The target is an AMMECR1 domain-containing protein from Nitrospinota.

Target sequence: MRMETHPYVKLAIQAVRHFLAEGKPLACPSPIPDGMDRQSGAFVSIKKKKNLELRGCIGTVTPNQDNLANEIIHNAVSAATRDPRFKAITSNELKSLQFSVDVLTPLEPIDSADQLNPQRYGLSVKYKGMQGILLPDLEGIDTVQRQIDLCLKKGDIPKNAPYEMHRFEVERYH

Starting minibinder sequence: MTKKERLLLGLVLDMAVNGDDDGDVYPGINSENEDEEAALYGKAKKAYKEYRKKYSREELEEMFEEYKKQ

In silico complex, binder last:
């Protein structure tokens, strides 16, 4: 059984291919594709097909673009060429890579750790302009306390600070 | 500059480039590396706030273009 690549992922791949070939961002499709005429945070993840090793991953939790199509386009190029952990992806490399796109629900404020589930919900913690964020369902993050602790560490937020918590869900596309 | 120091600088500059105040989230955090990765991001967040006291976002974006050449 062969699974078709989701349109969000097709757009991400197209955005990177176009940027590598032309040196300029892909223009937002006109008309905006179905499901993309809305604002949402998105992450584009790029992995090597051979061993599933991470090759780039950049995203936004709060949308920076007027619509999801532009959010995917910009984040795909950033994941491919501006992830500081990796050298920029080249055109020759692209065939050996697989992409996924995560689309985030809006951040929902919560007032209790009981409202969390590390497999279902991502977490944002904020304190005085600092923020740490973790996506849901991350390997090795199996408890609410672990999720909170790592979020605080990512945001450089003291454990005893009166930080705010927000939760969100992610839909992953392949 | 060490590999860790270069990565830290890259993360700080990347926070300016991606257009928000919050920085990045790495999907698929390796269970063996999650504490180190979280600590590195925390250091980058703290450093970013110090850099923004001296540099505009636009200046940091220009620094990132130079960073990528090295």
């Amino acid at each position: 059984m062969r699974m078709e690549t989701h349109p969000y992922v097709k757009l991400a791949i197209q955005a990177v291919r176009h940027f590598l070939a032309e040196g300029k961002p892909l223009a937002c499709p006109s008309p905006i594709p179905d499901g993309m005429d809305r604002q949402s945070g998105a992450f584009v993840s790029i992995k090597k097909k051979k061993n599933l090793e991470l090759r780039g991953c950049i995203g936004t939790v709060t949308p920076n673009q007027d619509n999801l199509a532009n959010e995917i386009i910009h984040n795909a190029v950033s994941a491919a060429t501006r992830d500081p952990r990796f050298k920029a992806i080249t055109s020759n490399e692209l065939k050996s890579l697989q992409f996924s796109v995560d689309v985030l629900t809006p951040l929902e404020p919560i007032d209790s750790a009981d409202q969390l589930n590390p497999q279902r919900y991502g977490l944002s913690v904020k304190y005085k302009g600092m923020q740490g964020i973790l996506l849901p369902d991350l390997e090795g993050i199996d408890t609410v306390q672990r999720q909170i602790d790592l979020c605080l560490k990512k945001g450089d937020i003291p454990k005893n600070a009166p930080y705010e918590m927000h939760r969100f869900e992610v839909e992953r596309y392949h | 500059m060490t590999k860790k120091e270069r990565l830290l600088l890259g993360l700080v500059l990347d926070m300016a480039v991606n257009g928000d105040d919050d920085g990045d989230v790495y999907p698929g955090i390796n269970s063996e590396n999650e504490d180190e990765e979280a600590a590195l991001y925390g250091k980058a967040k703290k450093a970013y706030k110090e850099y923004r006291k001296k540099y505009s976002r636009e200046e940091l974006e220009e620094m990132f273009e130079e960073y990528k050449k090295q």

All structures and binding effects described here are computed, not measured, and may be mistaken.

## Trial 1: Gly42

What does glutamate in place of Gly42 do in the binder's second helix?

Result: The design ranks lower than the starting sequence, which remains the template, the best design so far and the basis for the next mutation. Neither version has a reliable placement on the target, so contacts cannot explain the difference.

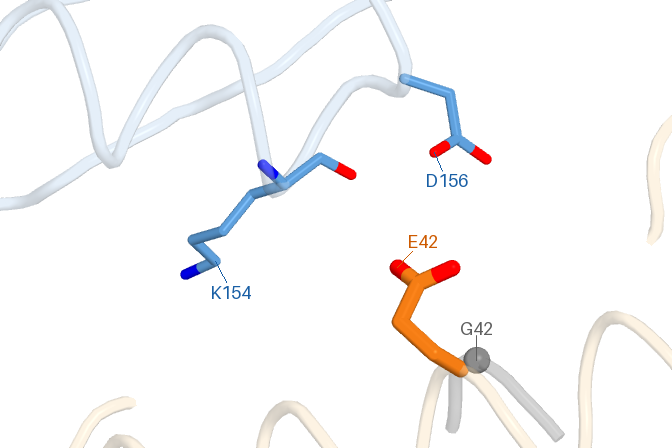
Glutamate (orange) in place of Gly42 (gray), with target Lys154 and Asp156 (blue) and the old binder overlaid on the new pose. In every panel, a dashed line is a polar contact in that particular model; only those that persist from model to model count as bonds in the text.

## Trial 2: Val25

How does tyrosine in place of Val25, in the binder's loop, fare?

Result: Predicted binding is weaker, and valine stays. The binder's position is uncertain with either the small branched side chain or the aromatic ring, leaving the cause open.

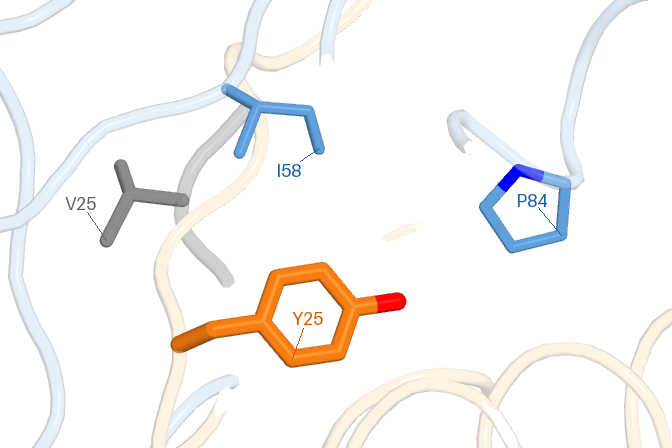
Tyrosine in place of Val25, overlaid, with target Ile58 and Pro84.

## Trial 3: Ile29

Does leucine in place of Ile29, further along the binder's loop, make a difference?

Result: The modelled interface improves, and leucine enters the template. The binder now takes a defined position, with Leu29 against target Leu134, Leu150 and Lys154. Leucine and isoleucine differ only in branching, so shape probably decides the fit to this largely nonpolar patch.

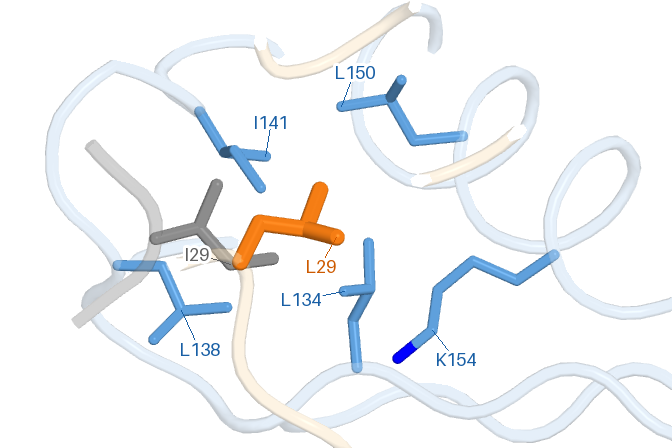
Leucine in place of Ile29, with target Leu134, Leu138, Ile141, Leu150 and Lys154.

## Trial 4: Gly10

What follows from arginine in place of Gly10 in the binder's first helix?

Result: This is expected to be a weaker binder, so the template keeps glycine. Gly10 grazes target Pro84, whereas the arginine variant cannot be placed reliably. There may be too little room here for a long, charged side chain.

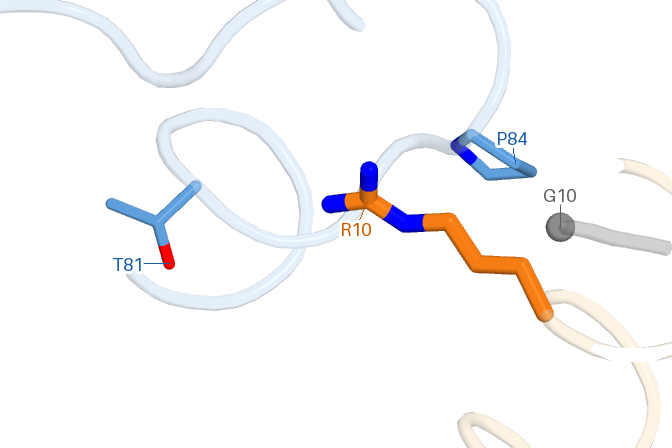
Arginine in place of Gly10, with target Thr81 and Pro84.

## Trial 5: Lys68

What is the effect of glutamine in place of Lys68 in the binder's third helix?

Result: The ranking is about the same, and the template stands. Lysine only brushes target Thr81 and Arg82, while glutamine hydrogen bonds to the Thr81 backbone. Binder Asn18 also gains a hydrogen bond to the target's Arg82 backbone. However, binder Leu11 leaves target Pro84, and binder Pro27 loses its backbone bond with target Leu135, so gains and losses may cancel.

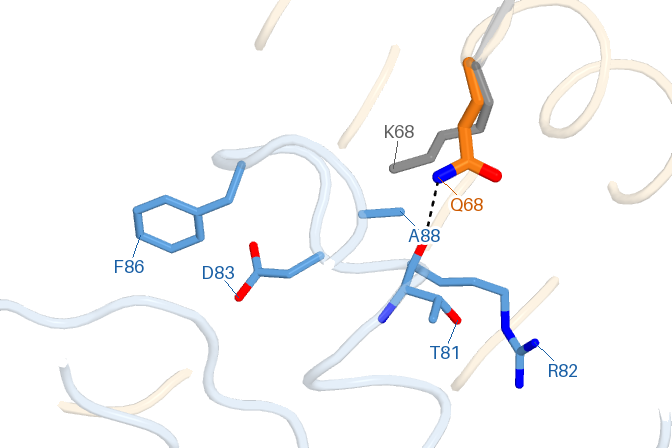
Glutamine in place of Lys68, with target Thr81, Arg82 and Asp83.

## Trial 6: Glu34

How does the binder respond to arginine in place of Glu34 in its second helix?

Result: The modelled interface deteriorates, and the mutation is dropped. Glutamate rests against target Gly140 and forms a salt bridge with target Arg146. With arginine, the binder's placement becomes uncertain, plausibly because a bulky positive side chain is unwelcome beside Arg146.

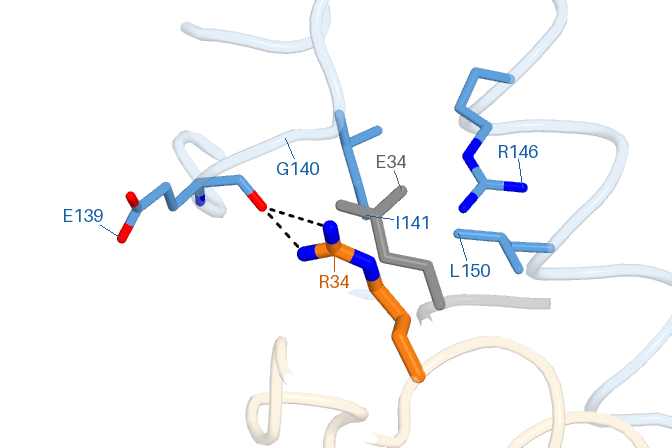
Arginine in place of Glu34, with target Gly140, Arg146 and Leu150.

## Trial 7: Asp14

What happens with proline in place of Asp14 in the binder's first helix?

Result: The variant ranks lower and is set aside. Aspartate lies against target Pro84, but proline leaves the binder without a dependable pose. Proline lacks the backbone hydrogen used in helical bonding and may distort this helix.

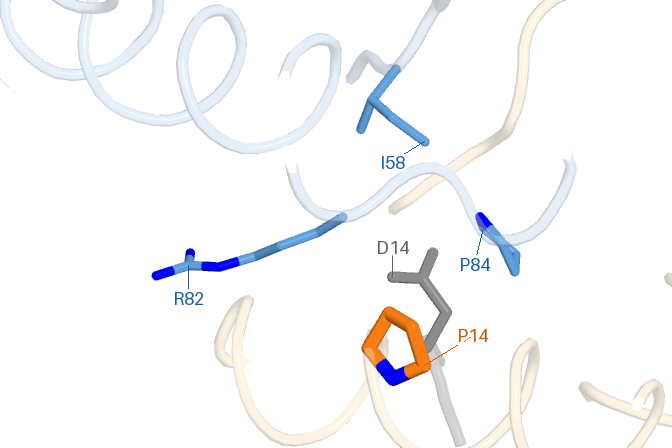
Proline in place of Asp14, with target Ile58, Arg82 and Pro84.

## Trial 8: Lys68

What does methionine in place of Lys68 do in the binder's third helix?

Result: Predicted binding is stronger, and methionine is carried forward. Where lysine hardly reaches the target, methionine lies along target Arg82 and Asp83. Binder Tyr67 also gains packing and a hydrogen bond at target Pro84. Binder Leu11, Pro27 and Leu29 lose contacts with target Pro84, Leu135 and Leu134, respectively. Since glutamine also removes the positive charge without benefit, nonpolar packing is the likelier explanation.

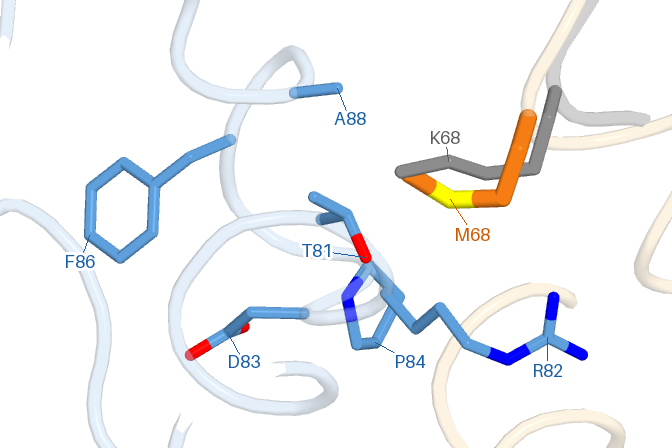
Methionine in place of Lys68, with target Arg82, Asp83 and Pro84.

## Trial 9: Asp20

Does alanine in place of Asp20, in the binder's loop, matter?

Result: Predicted binding is essentially unchanged, and the template keeps aspartate. Asp20 only skims target Asn64, and alanine makes no lasting contact, suggesting a peripheral position. Binder Asn18 loses its packing against target Ile58 and its hydrogen bond to target Ser78, at no evident cost.

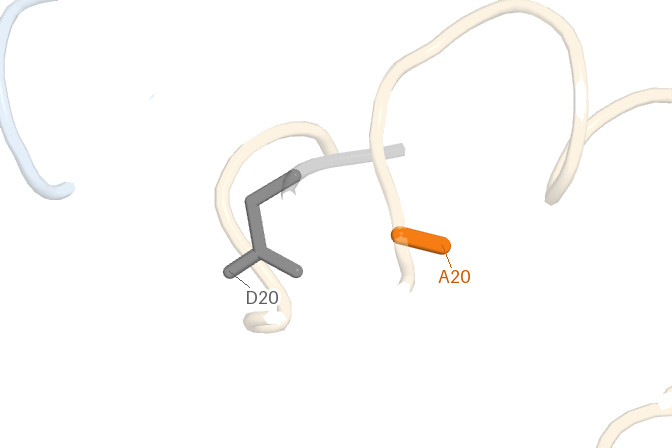
Alanine in place of Asp20, overlaid, with no target residue near enough to draw.

## Trial 10: Asp14

How does phenylalanine in place of Asp14 fare in the binder's first helix?

Result: The design ranks far higher and becomes the template. Aspartate meets only target Pro84, while phenylalanine spans target Ile58 and Pro84. An aromatic ring probably suits this nonpolar surface much better than a charge that prefers water. Elsewhere, binder Glu61 takes over from Glu65 in a salt bridge with target Arg82, and binder Asn18 loses contact with target Ile58 and Ser78.

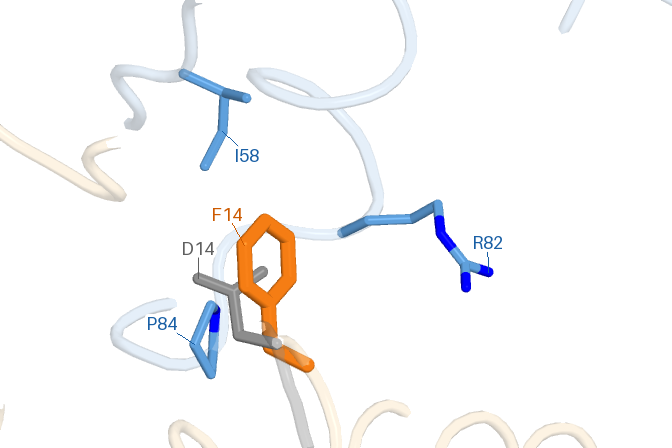
Phenylalanine in place of Asp14, with target Ile58, Arg82 and Pro84.

## Trial 11: Val25 and Glu34

What comes of combining proline in place of Val25, in the binder's loop, with proline in place of Glu34, in its second helix?

Result: The modelled interface improves, and both mutations join the template. Valine's packing against target Ile58 gives way to light contact with target Ile58, Gly59 and Thr60. Position 34 trades its salt bridge with target Arg146 for packing against target Leu150. Binder Asp22 gains packing and a backbone hydrogen bond with target Thr62, and binder Tyr26 bonds to the backbone of target Ile133. Proline's rigidity may steady the loop or the start of the helix, but neither mutation can be credited alone.

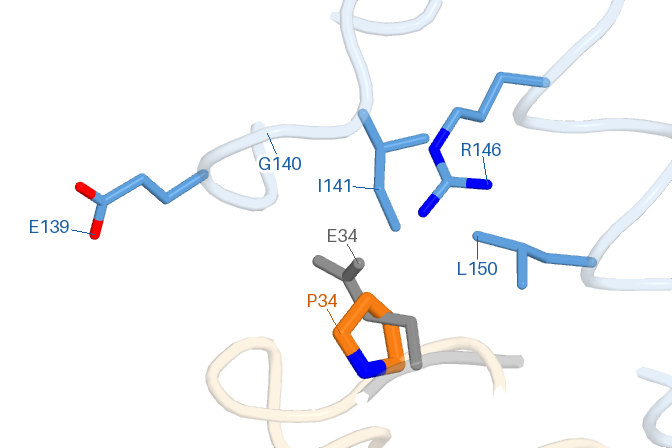
Proline in place of Glu34, with target Gly140, Arg146 and Leu150.

## Trial 12: Ala39

What is the effect of tyrosine in place of Ala39 in the binder's second helix?

Result: A weaker binder is expected, so alanine stays. Alanine sits against target Lys153, which the larger tyrosine scarcely touches. Binder Gly42 gains a backbone hydrogen bond with target Lys154, but binder Asp22 loses its packing against target Thr62. The ring may be too large to preserve the close fit.

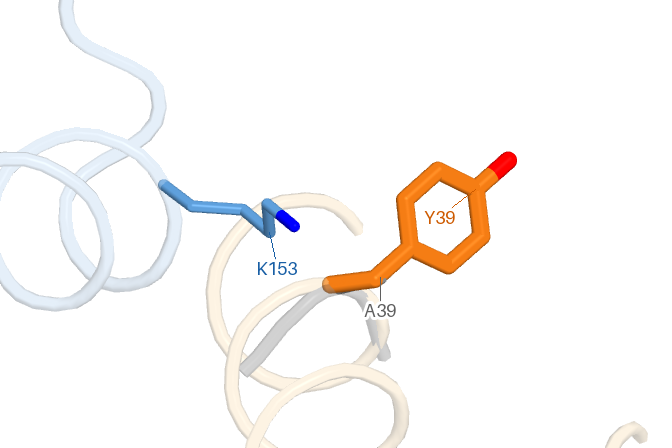
Tyrosine in place of Ala39, with target Lys153.

## Trial 13: Pro27

What happens with glutamate in place of Pro27 in the binder's loop?

Result: Predicted binding is far weaker, and the template keeps proline. The Pro27 backbone hydrogen bonds to target Lys154, whereas glutamate lies against target Phe43, Ile133 and Leu135. Binder Gly42 gains a backbone bond with Lys154, but binder Asp22 loses its backbone bonds with target Val61 and Thr62 and its salt bridge with target Lys126. Placing a charge among nonpolar residues and loosening the loop could both contribute.

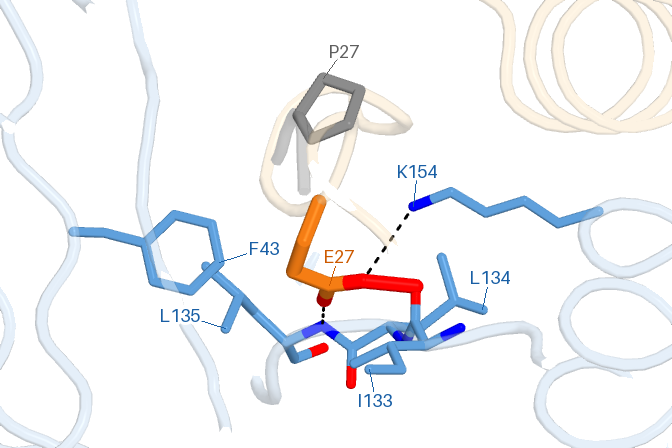
Glutamate in place of Pro27, overlaid, with target Phe43, Ile133, Leu135 and Lys154.

## Trial 14: Tyr26

How does glutamate in place of Tyr26, also in the binder's loop, compare?

Result: It ranks about level with the template, which retains tyrosine. Both residues pack against target Ile133 and Lys154 and share a backbone hydrogen bond with target Gly59. Glutamate gives up contact with target Phe43 and a hydrogen bond to the Ile133 backbone, but its new salt bridge with Lys154 may compensate.

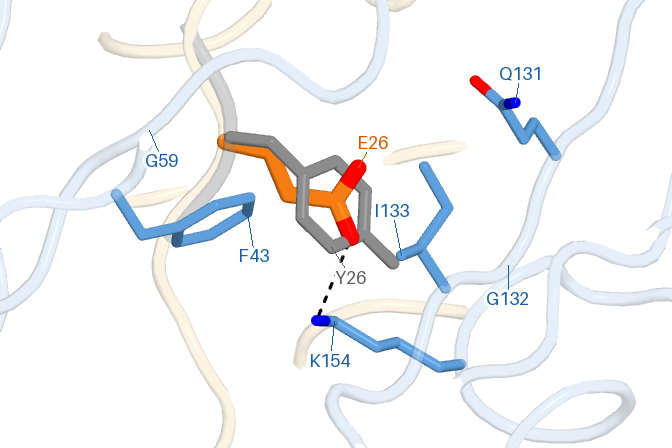
Glutamate in place of Tyr26, with target Phe43, Gly59, Ile133 and Lys154.

## Trial 15: Gly23

What does isoleucine in place of Gly23 do to the binder's loop?

Result: The modelled interface deteriorates, and glycine is retained. Both residues make only glancing contact around target Thr60 and Asn64. Binder Pro27 gains packing against target Cys57, but binder Asp22 loses its backbone bond with target Thr62 and its salt bridge with target Lys126. The backbone bond between binder Tyr26 and target Gly59 also goes. Glycine may permit a loop shape that branched isoleucine resists.

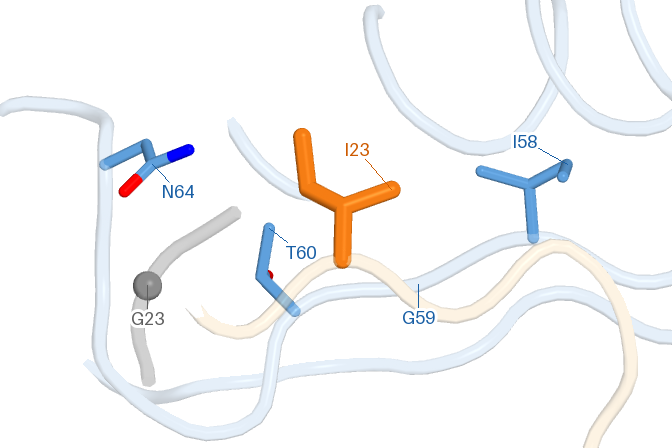
Isoleucine in place of Gly23, overlaid, with target Ile58, Gly59, Thr60 and Asn64.

## Trial 16: Asp22

What follows from threonine in place of Asp22 in the binder's loop?

Result: The design ranks lower, leaving the template as it is. Aspartate pairs its backbone with target Val61 and Thr62 and its charge with target Lys126, while threonine holds no stable contact. Binder Tyr26 also loses interactions with target Phe43, Gly59 and Ile133. New links from binder Asp24 and Tyr26 to target Lys154, and from binder Pro27 to Phe43, apparently fall short of replacing this anchor.

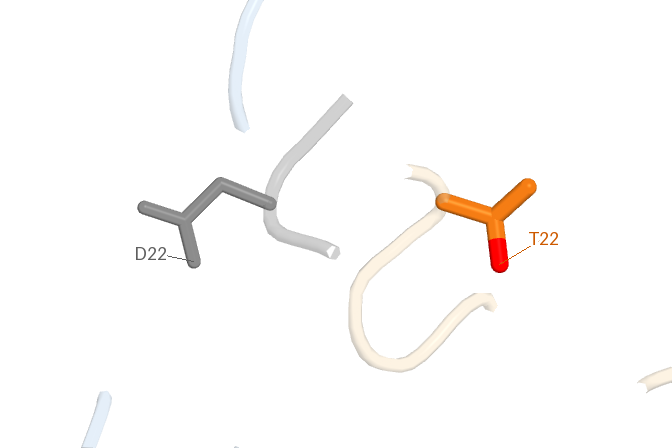
Threonine in place of Asp22, overlaid, with no target residue near enough to draw.

## Trial 17: Ala38

How does isoleucine in place of Ala38 fare in the binder's second helix?

Result: Predicted binding is weaker, so alanine remains. Isoleucine keeps alanine's contacts with target Lys153 and Lys154 and adds target Leu150, but binder Asp22 loses its hold on target Val61 and Thr62. The extra bulk may shift the binder enough to unseat the loop.

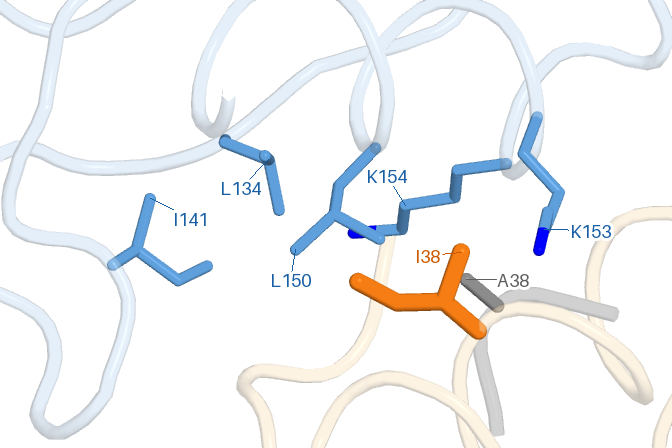
Isoleucine in place of Ala38, with target Leu150, Lys153 and Lys154.

## What the predictions favor

The best design is the template from trial 11, carrying Phe14, Pro25, Leu29, Pro34 and Met68. It ranks far higher than the start, and its interface is predicted with confidence.

Final sequence: MTKKERLLLGLVLFMAVNGDDDGDPYPGLNSENPDEEAALYGKAKKAYKEYRKKYSREELEEMFEEYMKQ

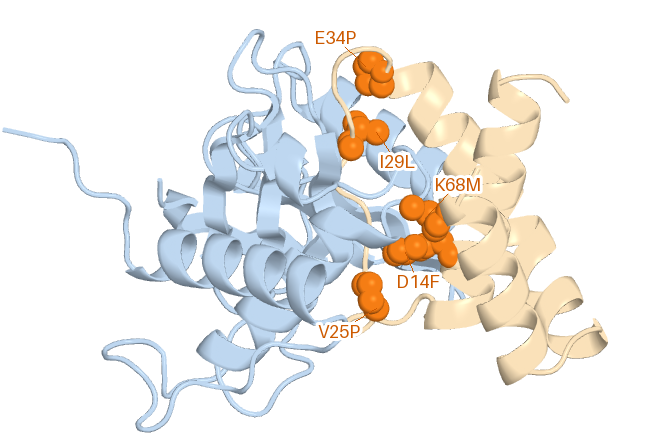
The final complex, with the target pale blue, the binder pale orange and the side chains that differ from the start as orange spheres.

The predictions favor well-fitted nonpolar side chains on the binder: phenylalanine at 14 over target Ile58 and Pro84, leucine at 29 against target Leu134 and Leu138, and methionine at 68 along target Arg82 and Asp83.

They also favor a loop that hydrogen bonds to the target's backbone. Binder Asp22 appears central, joining target Val61, Thr62 and Lys126, while Gly23 and Pro27 probably maintain the loop's shape. Position 26 accepts tyrosine or glutamate beside target Lys154, and the prolines at 25 and 34 are supported only as a pair.

Complementary charges complete the modelled interface, though no trial tests these positions: binder Asp35 meets target Arg146 and Lys153, and binder Glu37, Lys46 and Glu61 meet target Arg85, Asp156 and Arg82, respectively.

On the binder, the predictions disfavor arginine at 10 or 34, proline at 14, threonine at 22, bulky replacements for Gly23, Ala38 or Ala39, and above all glutamate at 27. An added local contact seems a poor trade when it costs the loop its hold on the target.